Fitting an antibody to a glutaredoxin family protein

How does one binding surface accommodate an exposed tryptophan, several arginines and the aspartates scattered among them? Nonpolar groups benefit from burial, while charged groups pay for leaving water unless they find a partner. This is the problem posed by our target, a glutaredoxin family protein from Ignavibacteriota.

Target sequence: MENITVYSTTWCGDCRRTKRFLNDRGISFEEIDIDQDPASAQRVIDWSGGRRVIPTIKIDCESKPAAVILHNPPLAALAEVLGL

Starting antibody Fv: VH: QVQLVQSGAEVKKPGASVKVSCKASGYTFTDDQISWVRQAPGQGIEWMGWIFPGSDKTNYAQKVQGRVTMTTDRSTSTAYMDLRSLRSDDTAVYYCARNKLPDSYDENDDYGMDVWGQGTTVTVSS VL: DVVMTQSPLSLPVTLGQPASISCRSSQSLLYYSGNNDLNWFQQRPGQSPRRLIYKVSNRASGVPDRFSGSGSGTDFTLKISRVEAEDVGFYYCMQSDNEYSTFGGGTKVEIK

This is the structural model for those sequences.
Amino acid sequence: MENITVYSTTWCGDCRRTKRFLNDRGISFEEIDIDQDPASAQRVIDWSGGRRVIPTIKIDCESKPAAVILHNPPLAALAEVLGL
Amino acid sequence: QVQLVQSGAEVKKPGASVKVSCKASGYTFTDDQISWVRQAPGQGIEWMGWIFPGSDKTNYAQKVQGRVTMTTDRSTSTAYMDLRSLRSDDTAVYYCARNKLPDSYDENDDYGMDVWGQGTTVTVSS
Amino acid sequence: DVVMTQSPLSLPVTLGQPASISCRSSQSLLYYSGNNDLNWFQQRPGQSPRRLIYKVSNRASGVPDRFSGSGSGTDFTLKISRVEAEDVGFYYCMQSDNEYSTFGGGTKVEIK
């Protein structure tokens, strides 16, 4: 079972594109608006090594020890990680 | 029929402020960004920033940070750009433009600065 | 911020001949997501800018097919296959990256 979290903002075009892509494929995800959550905004920055990258996609699998973090990935790369 | 209509020309003295309006029609005002740019006489286009009316989030170009405030009035679908501490080199035509945000991932999805206001001439002279 | 550099600054052209305008970015536009969000605008004398091209090569509605865009990464080109009198004016490239937009310095197209 995979848990997908999309770190995004409401004004971000790439975020809208990515969410539409996931929704069209029936993939459930949690959305965190980093404009409303400073702790999550800082986590996004820390994961990227200093850039506030949006969307940032965190994929947790219960059977695996570490989450996968994708930094505004091309949709083809996101599809590959998700086995689509 | 997406349309942006700007306020009329302004003449100001150095040290004053100017507030330019941009009334939007023909689309859902809170769905897209409004960008502001300016063009000094005989010069290129300079991006000043954007506002997202859906949340009033703003992002300003470094060059004007601290002197500019962008706001909206959702009840009239109007965006405003307020520039303070005017100098003679702020003399320019100021434009608003709708920055349409994508709502699909289709390669042919049409988004970006697709509709522009008519421009507002601001002259700053002593 | 990303810096966009256009060349030439002035482009005198003969009616009916092709014209080409270059735009170079200070960093690759592919770095963000494989999205080359590179746009071209035309500004005729005394008018507001109008969009010609979005996402490198897509013509905006109502733009004649003599306009085409190409490029990737850092190097982008706007081509006019046969220049017409109405094509006189300034041309600007612009990049966007979700937060910021940056215009090139512009290229003046004029008939010689």

None of these binders has been made or tested, and all structures and outcomes are computed predictions. Numbering is sequential along each chain. Binder residues carry the label VH or VL, and unlabelled residues belong to the target. Each trial alters the best design so far, called the template.

Trial 1 changes VH Trp50 to Tyr, VH Tyr105 to Trp and VL Asn98 to Leu. I'd call this set a heavy loser for predicted binding. In the template, VH Trp50 rests against Trp11, VH Tyr105 hydrogen-bonds to Asp24 and Arg25, and VL Asn98 bonds to Asp14. The variant cannot be placed reliably on the target, so we cannot say which disturbance matters. The template stays.

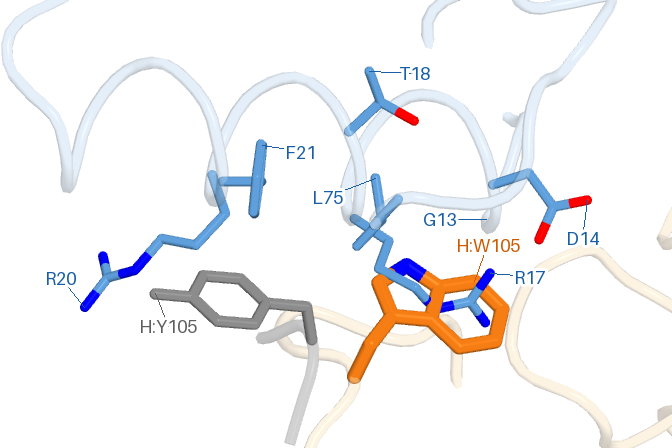
VH Tyr105 to Trp is overlaid on the template's pose near Arg20, Phe21 and Leu75, with the old side chain gray, the new one orange and target residues blue. These views use one predicted model apiece and draw its polar contacts as dashes; the text counts only contacts that most of the models share.

Trial 2 changes VH Trp50 to Tyr and VL Ser33 to Arg. Set against the template, its predicted binding is far inferior. VL Ser33 only grazes Asp14 and Asn72, and again no dependable complex emerges. Both rejected variants shrink the ring that meets Trp11, which suggests that VH Trp50 matters, although neither isolates it.

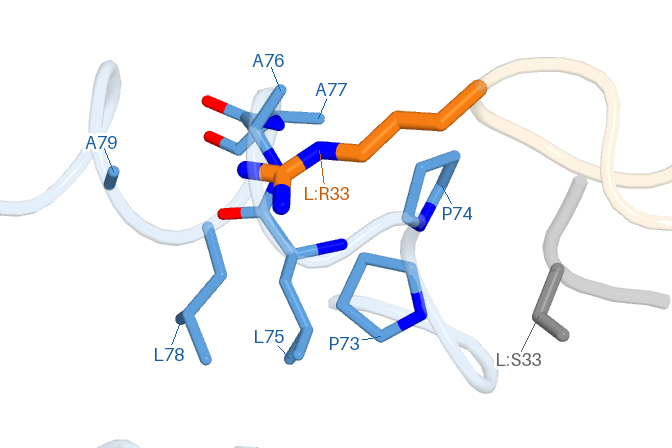
VL Ser33 to Arg is overlaid on the template's pose near Pro73, Pro74 and Leu75.

Trial 3 changes VH Lys57 to His and VH Tyr105 to Asp. Afterward, predicted affinity is higher. The histidine still lies against Trp11 and replaces a salt bridge to Asp35 with a hydrogen bond. The aspartate gives up much of the tyrosine's packing but keeps Phe21 and forms a salt bridge with Arg25, which may outweigh repulsion from nearby Asp24. Elsewhere, VH Ser55 gains a hydrogen bond to Thr10 and VH Glu107 one to the Leu75 backbone, while VL Tyr32 loses its bond to Asn72. Both changes enter the template.

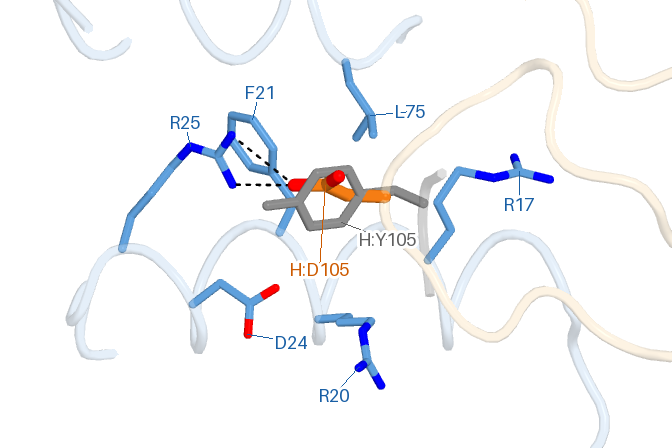
VH Tyr105 to Asp is shown with Phe21, Asp24 and Arg25.

Trial 4 changes VH Pro102 to Gln and VH Tyr111 to Trp. The antibody is now expected to bind less readily. The glutamine keeps contact with Arg17 and bonds through its backbone to Arg16, but lacks the proline's fit against Gly13. The tryptophan forfeits a hydrogen bond to Arg17 and merely brushes Asp14, and VH His57 loses its bond to Asp35. Neither change is kept.

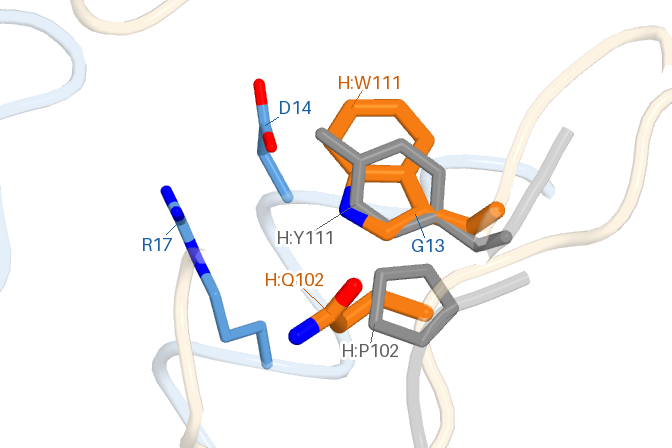
VH Pro102 to Gln and VH Tyr111 to Trp appear with Gly13, Asp14 and Arg17.

Trial 5 changes VH Leu101 to Arg, VH Tyr111 to Asp and VL Asn98 to Pro. The modelled interaction loses a great deal of strength. The original residues contact Gly13 and Arg16, Arg17, and the Asp14 region, respectively; the variant has no trustworthy placement. An arginine beside Arg16 could be repelled, but that is an inference. The template stands.

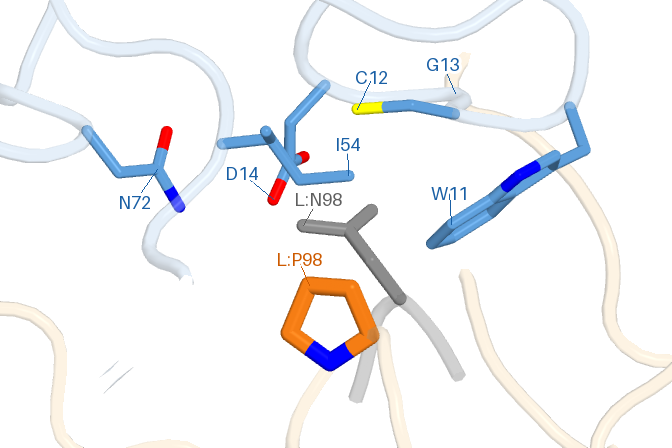
VL Asn98 to Pro is shown with Cys12, Asp14 and Ile54.

Trial 6 examines VH Tyr111 to Met, VL Ser33 to Asn and VL Asn98 to Pro. Predicted binding is enhanced. Where the serine hardly reached the target, VL Asn33 lies against Asn72 and Pro74 and makes a backbone-to-backbone hydrogen bond with Asn72. VL Pro98 trades hydrogen bonds to Asp14 and the Ile54 backbone for packing against Ile54, while the methionine loses the bond to Arg17. The new packing plausibly repays these losses, and all three changes are kept. Notice that the proline alone is now an unlikely explanation for trial 5.

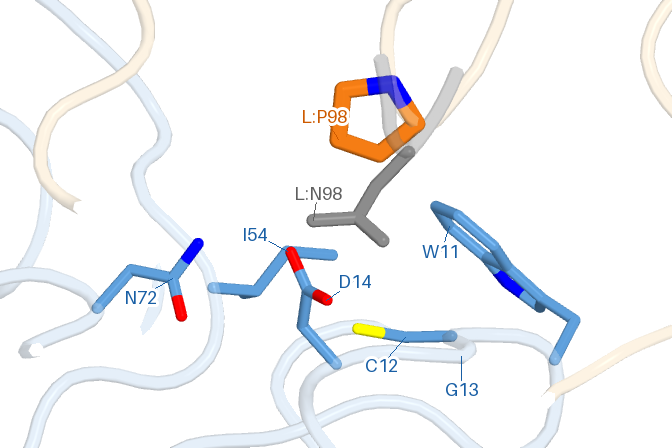
VL Asn98 to Pro appears among Cys12, Asp14, Ile54 and Asn72.

Trial 7 changes VH Asp105 to Pro, VL Leu30 to Pro and VL Pro98 to Tyr. I'd call this a loser for predicted binding. VH Pro105 touches Arg20 and Phe21 but cannot replace the salt bridge to Arg25. VL Tyr98 abandons Ile54, and VL position 30 has no lasting contact either way. The lost charge pair and packing are reasonable suspects, and we keep the template.

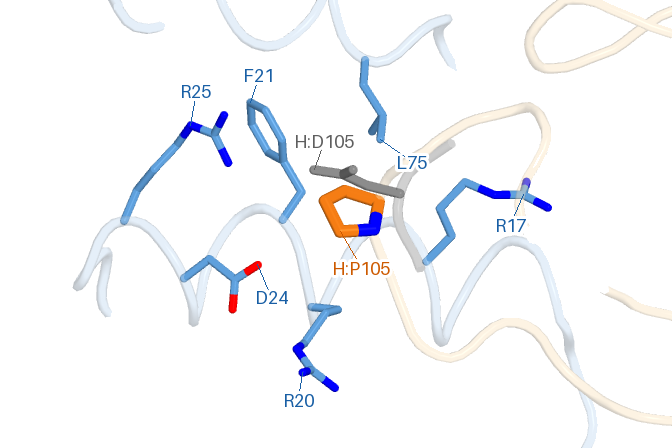
VH Asp105 to Pro is shown with Arg20, Phe21 and Arg25.

Trial 8 changes VH Asp31 to Ser, VH Asp103 to Arg and VL Tyr31 to Phe. Compared with the template, its computed binding is far inferior. The antibody sits differently, with VL Phe31 against Arg20 where the tyrosine met Asn72. Backbone hydrogen bonds from VH positions 31 and 103 to Arg16 and Arg20 disappear. The new arginine bonds to the Leu84 backbone but lies near Arg25, probably an unfavorable pairing. The variant is dropped.

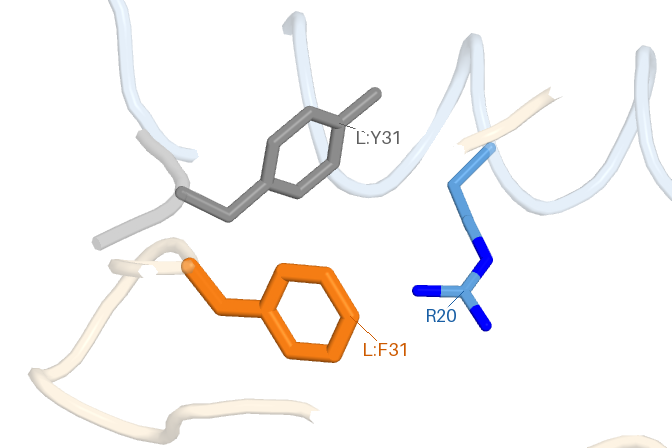
VL Tyr31 to Phe appears beside Arg20, with the template overlaid on the variant's pose.

Trial 9 changes VH Pro102 to Thr and VL Leu30 to Ile. After these changes, predicted affinity is lower. The threonine only skims Gly13 and Arg17, where proline fits closely, and VL position 30 still has no steady partner. A new salt bridge from VH Asp103 to Arg20 does not rescue the variant. Together with trial 4, this suggests that the compact proline ring suits this spot, and the template retains it.

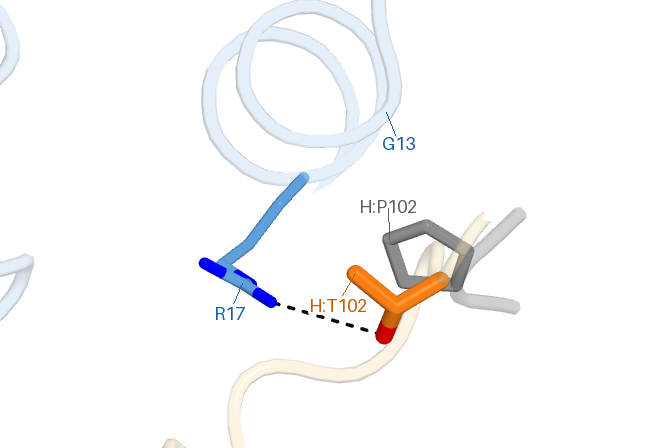
VH Pro102 to Thr is shown with Gly13 and Arg17.

Trial 10 changes VH Asp32 to Lys, VH Gln33 to Ile and VH Met111 to Gln. The antibody is now predicted to bind far less readily. The hydrogen bond from VH Gln33 to the Trp11 backbone goes, and none of the new residues holds a contact. The antibody shifts, moving VH Pro102 off Arg17 and onto Trp11. Reversing a charge near Arg16 may contribute. Nothing is carried forward.

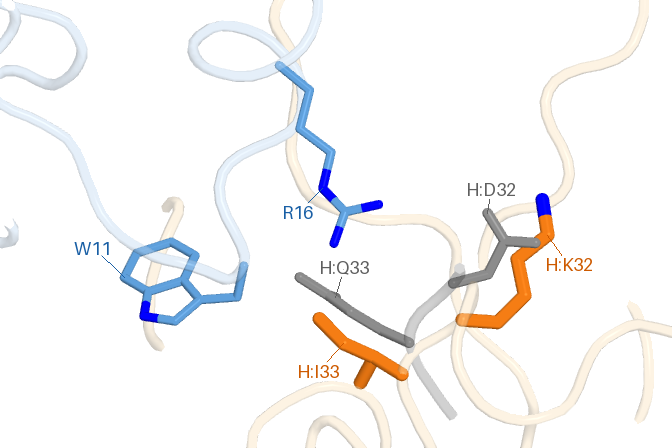
VH Gln33 to Ile and VH Asp32 to Lys appear with Trp11 and Arg16.

Trial 11 changes VH Ser55 to Asn, VH Met111 to Asp and VL Gly34 to Pro. The modelled interaction gains strength over the template. The aspartate turns a marginal contact with Arg17 into a salt bridge, and the proline settles against Pro74 where glycine had no steady partner. The asparagine preserves the hydrogen bond to Thr10. VL Tyr32 also engages Ser48 and Asn72, although VH His57 releases Asp35. Charge pairing and added packing may both help, and all three changes join the template.

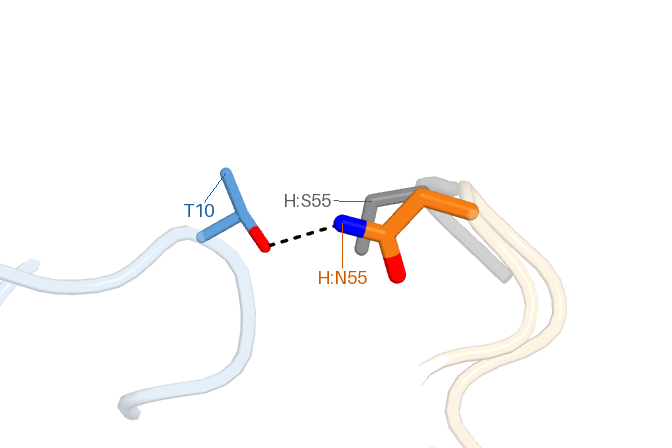
VH Ser55 to Asn is shown beside Thr10.

Trial 12 examines VH Leu101 to Pro and VL Pro98 to Arg. Predicted binding is greatly diminished. The changes replace the residues lying against Arg16 and Ile54, and no reliable arrangement emerges. Proline might distort the VH loop, and arginine is a poor chemical match for Ile54, but the effects cannot be separated. The template is unchanged.

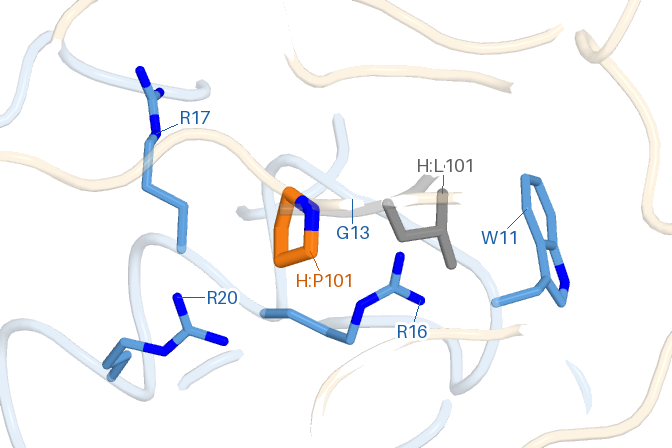
VH Leu101 to Pro appears with Gly13, Arg16 and Arg17.

Trial 13 changes VH Phe52 to Val, VH Ser104 to Phe and VL Pro98 to Gly. I'd call this a loser by a wide margin for predicted binding. It removes the ring covering Thr10 and Trp11, removes the side chain meeting Ile54, and adds bulk near Arg17 and Arg20. The resulting complex is too uncertain to apportion blame, and the variant is set aside.

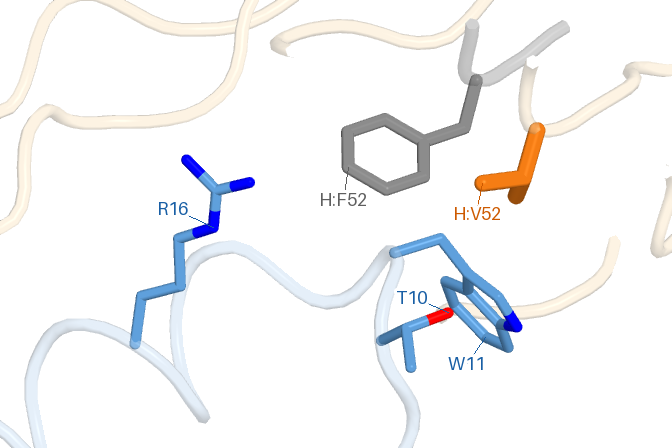
VH Phe52 to Val is shown with Thr10, Trp11 and Arg16.

Trial 14 changes VH Asp31 to Gly, VH His57 to Tyr and VH Asp103 to Glu. Set against the template, its predicted binding is about the same. VH positions 31 and 103 still bond to Arg16 and Arg20 through their backbones, which may explain their tolerance here. The tyrosine keeps the packing against Trp11, touches Asp35 and bonds to Gln36 instead of Trp11. With no clear gain, the template stays.

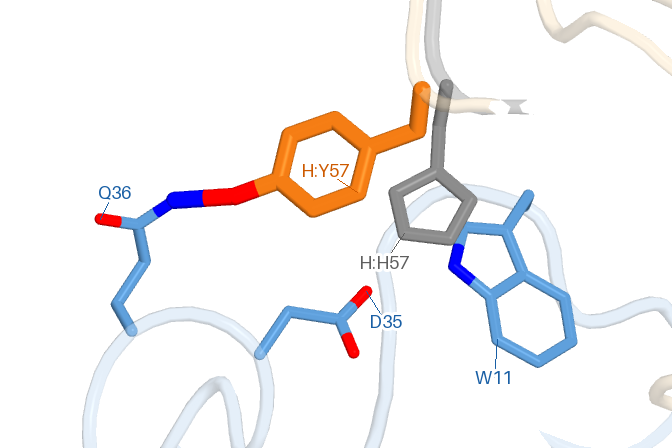
VH His57 to Tyr appears with Trp11, Asp35 and Gln36.

Trial 15 changes VH Gln33 to Leu, VH Phe52 to Tyr and VH Ser104 to Thr. Afterward, predicted affinity is higher. The leucine exchanges a hydrogen bond to the Trp11 backbone for nonpolar contact with that residue. The tyrosine keeps a ring over Thr10 and Trp11 and adds a hydrogen bond to Arg16. The threonine, like the serine, scarcely reaches Arg17 and Arg20, so the first two changes are the likelier contributors. All three are kept.

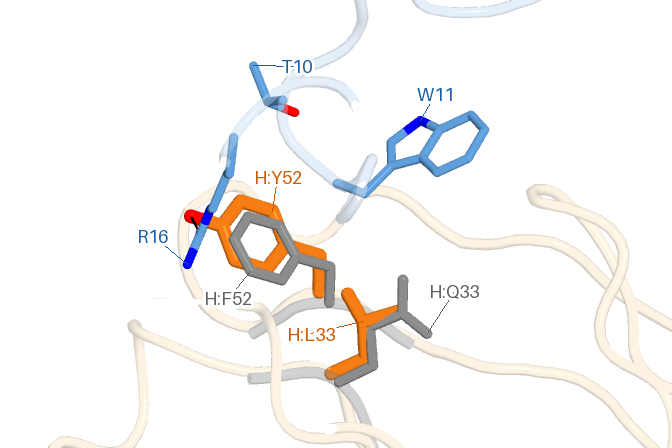
VH Phe52 to Tyr and VH Gln33 to Leu are shown with Thr10, Trp11 and Arg16.

The trial 15 design is the best overall, with predicted binding far better than that of the starting antibody.

Final sequence: VH: QVQLVQSGAEVKKPGASVKVSCKASGYTFTDDLISWVRQAPGQGIEWMGWIYPGNDHTNYAQKVQGRVTMTTDRSTSTAYMDLRSLRSDDTAVYYCARNKLPDTDDENDDDGMDVWGQGTTVTVSS VL: DVVMTQSPLSLPVTLGQPASISCRSSQSLLYYNPNNDLNWFQQRPGQSPRRLIYKVSNRASGVPDRFSGSGSGTDFTLKISRVEAEDVGFYYCMQSDPEYSTFGGGTKVEIK

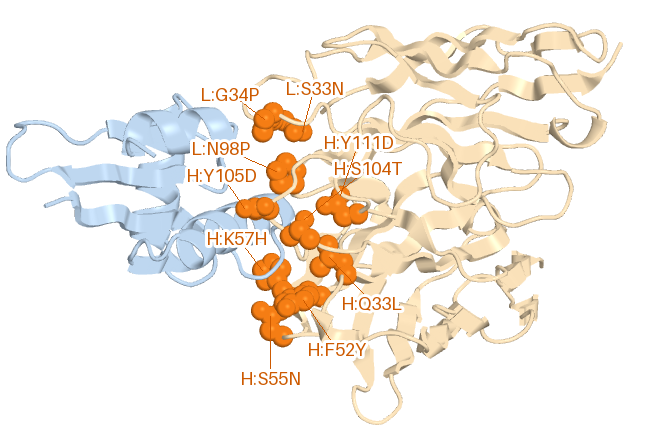
The whole final complex shows the target in pale blue, the binder in pale orange and side chains that differ from the start as orange spheres.

What, then, does this target want? Around Trp11, the predictions favor nonpolar and aromatic side chains: VH Leu33, VH Trp50, VH Tyr52 and a ring such as histidine at VH position 57. For the arginines they favor carboxylates, pairing VH Asp105 with Arg25, VH Asp111 with Arg17, VL Asp97 with Arg51 and VL Glu99 with Arg52, though the last two pairs were never varied. They also favor close nonpolar fits, with VH Leu101 against Arg16, VH Pro102 against Gly13 and Arg17, VL Pro34 against Pro74 and VL Pro98 against Ile54.

The predictions disfavor shrinking the rings around Trp11, adding positive charge near the stretch from Arg16 to Arg25, and replacing VH Pro102 or VL Pro98. Because every trial combines changes, each of these preferences remains an inference.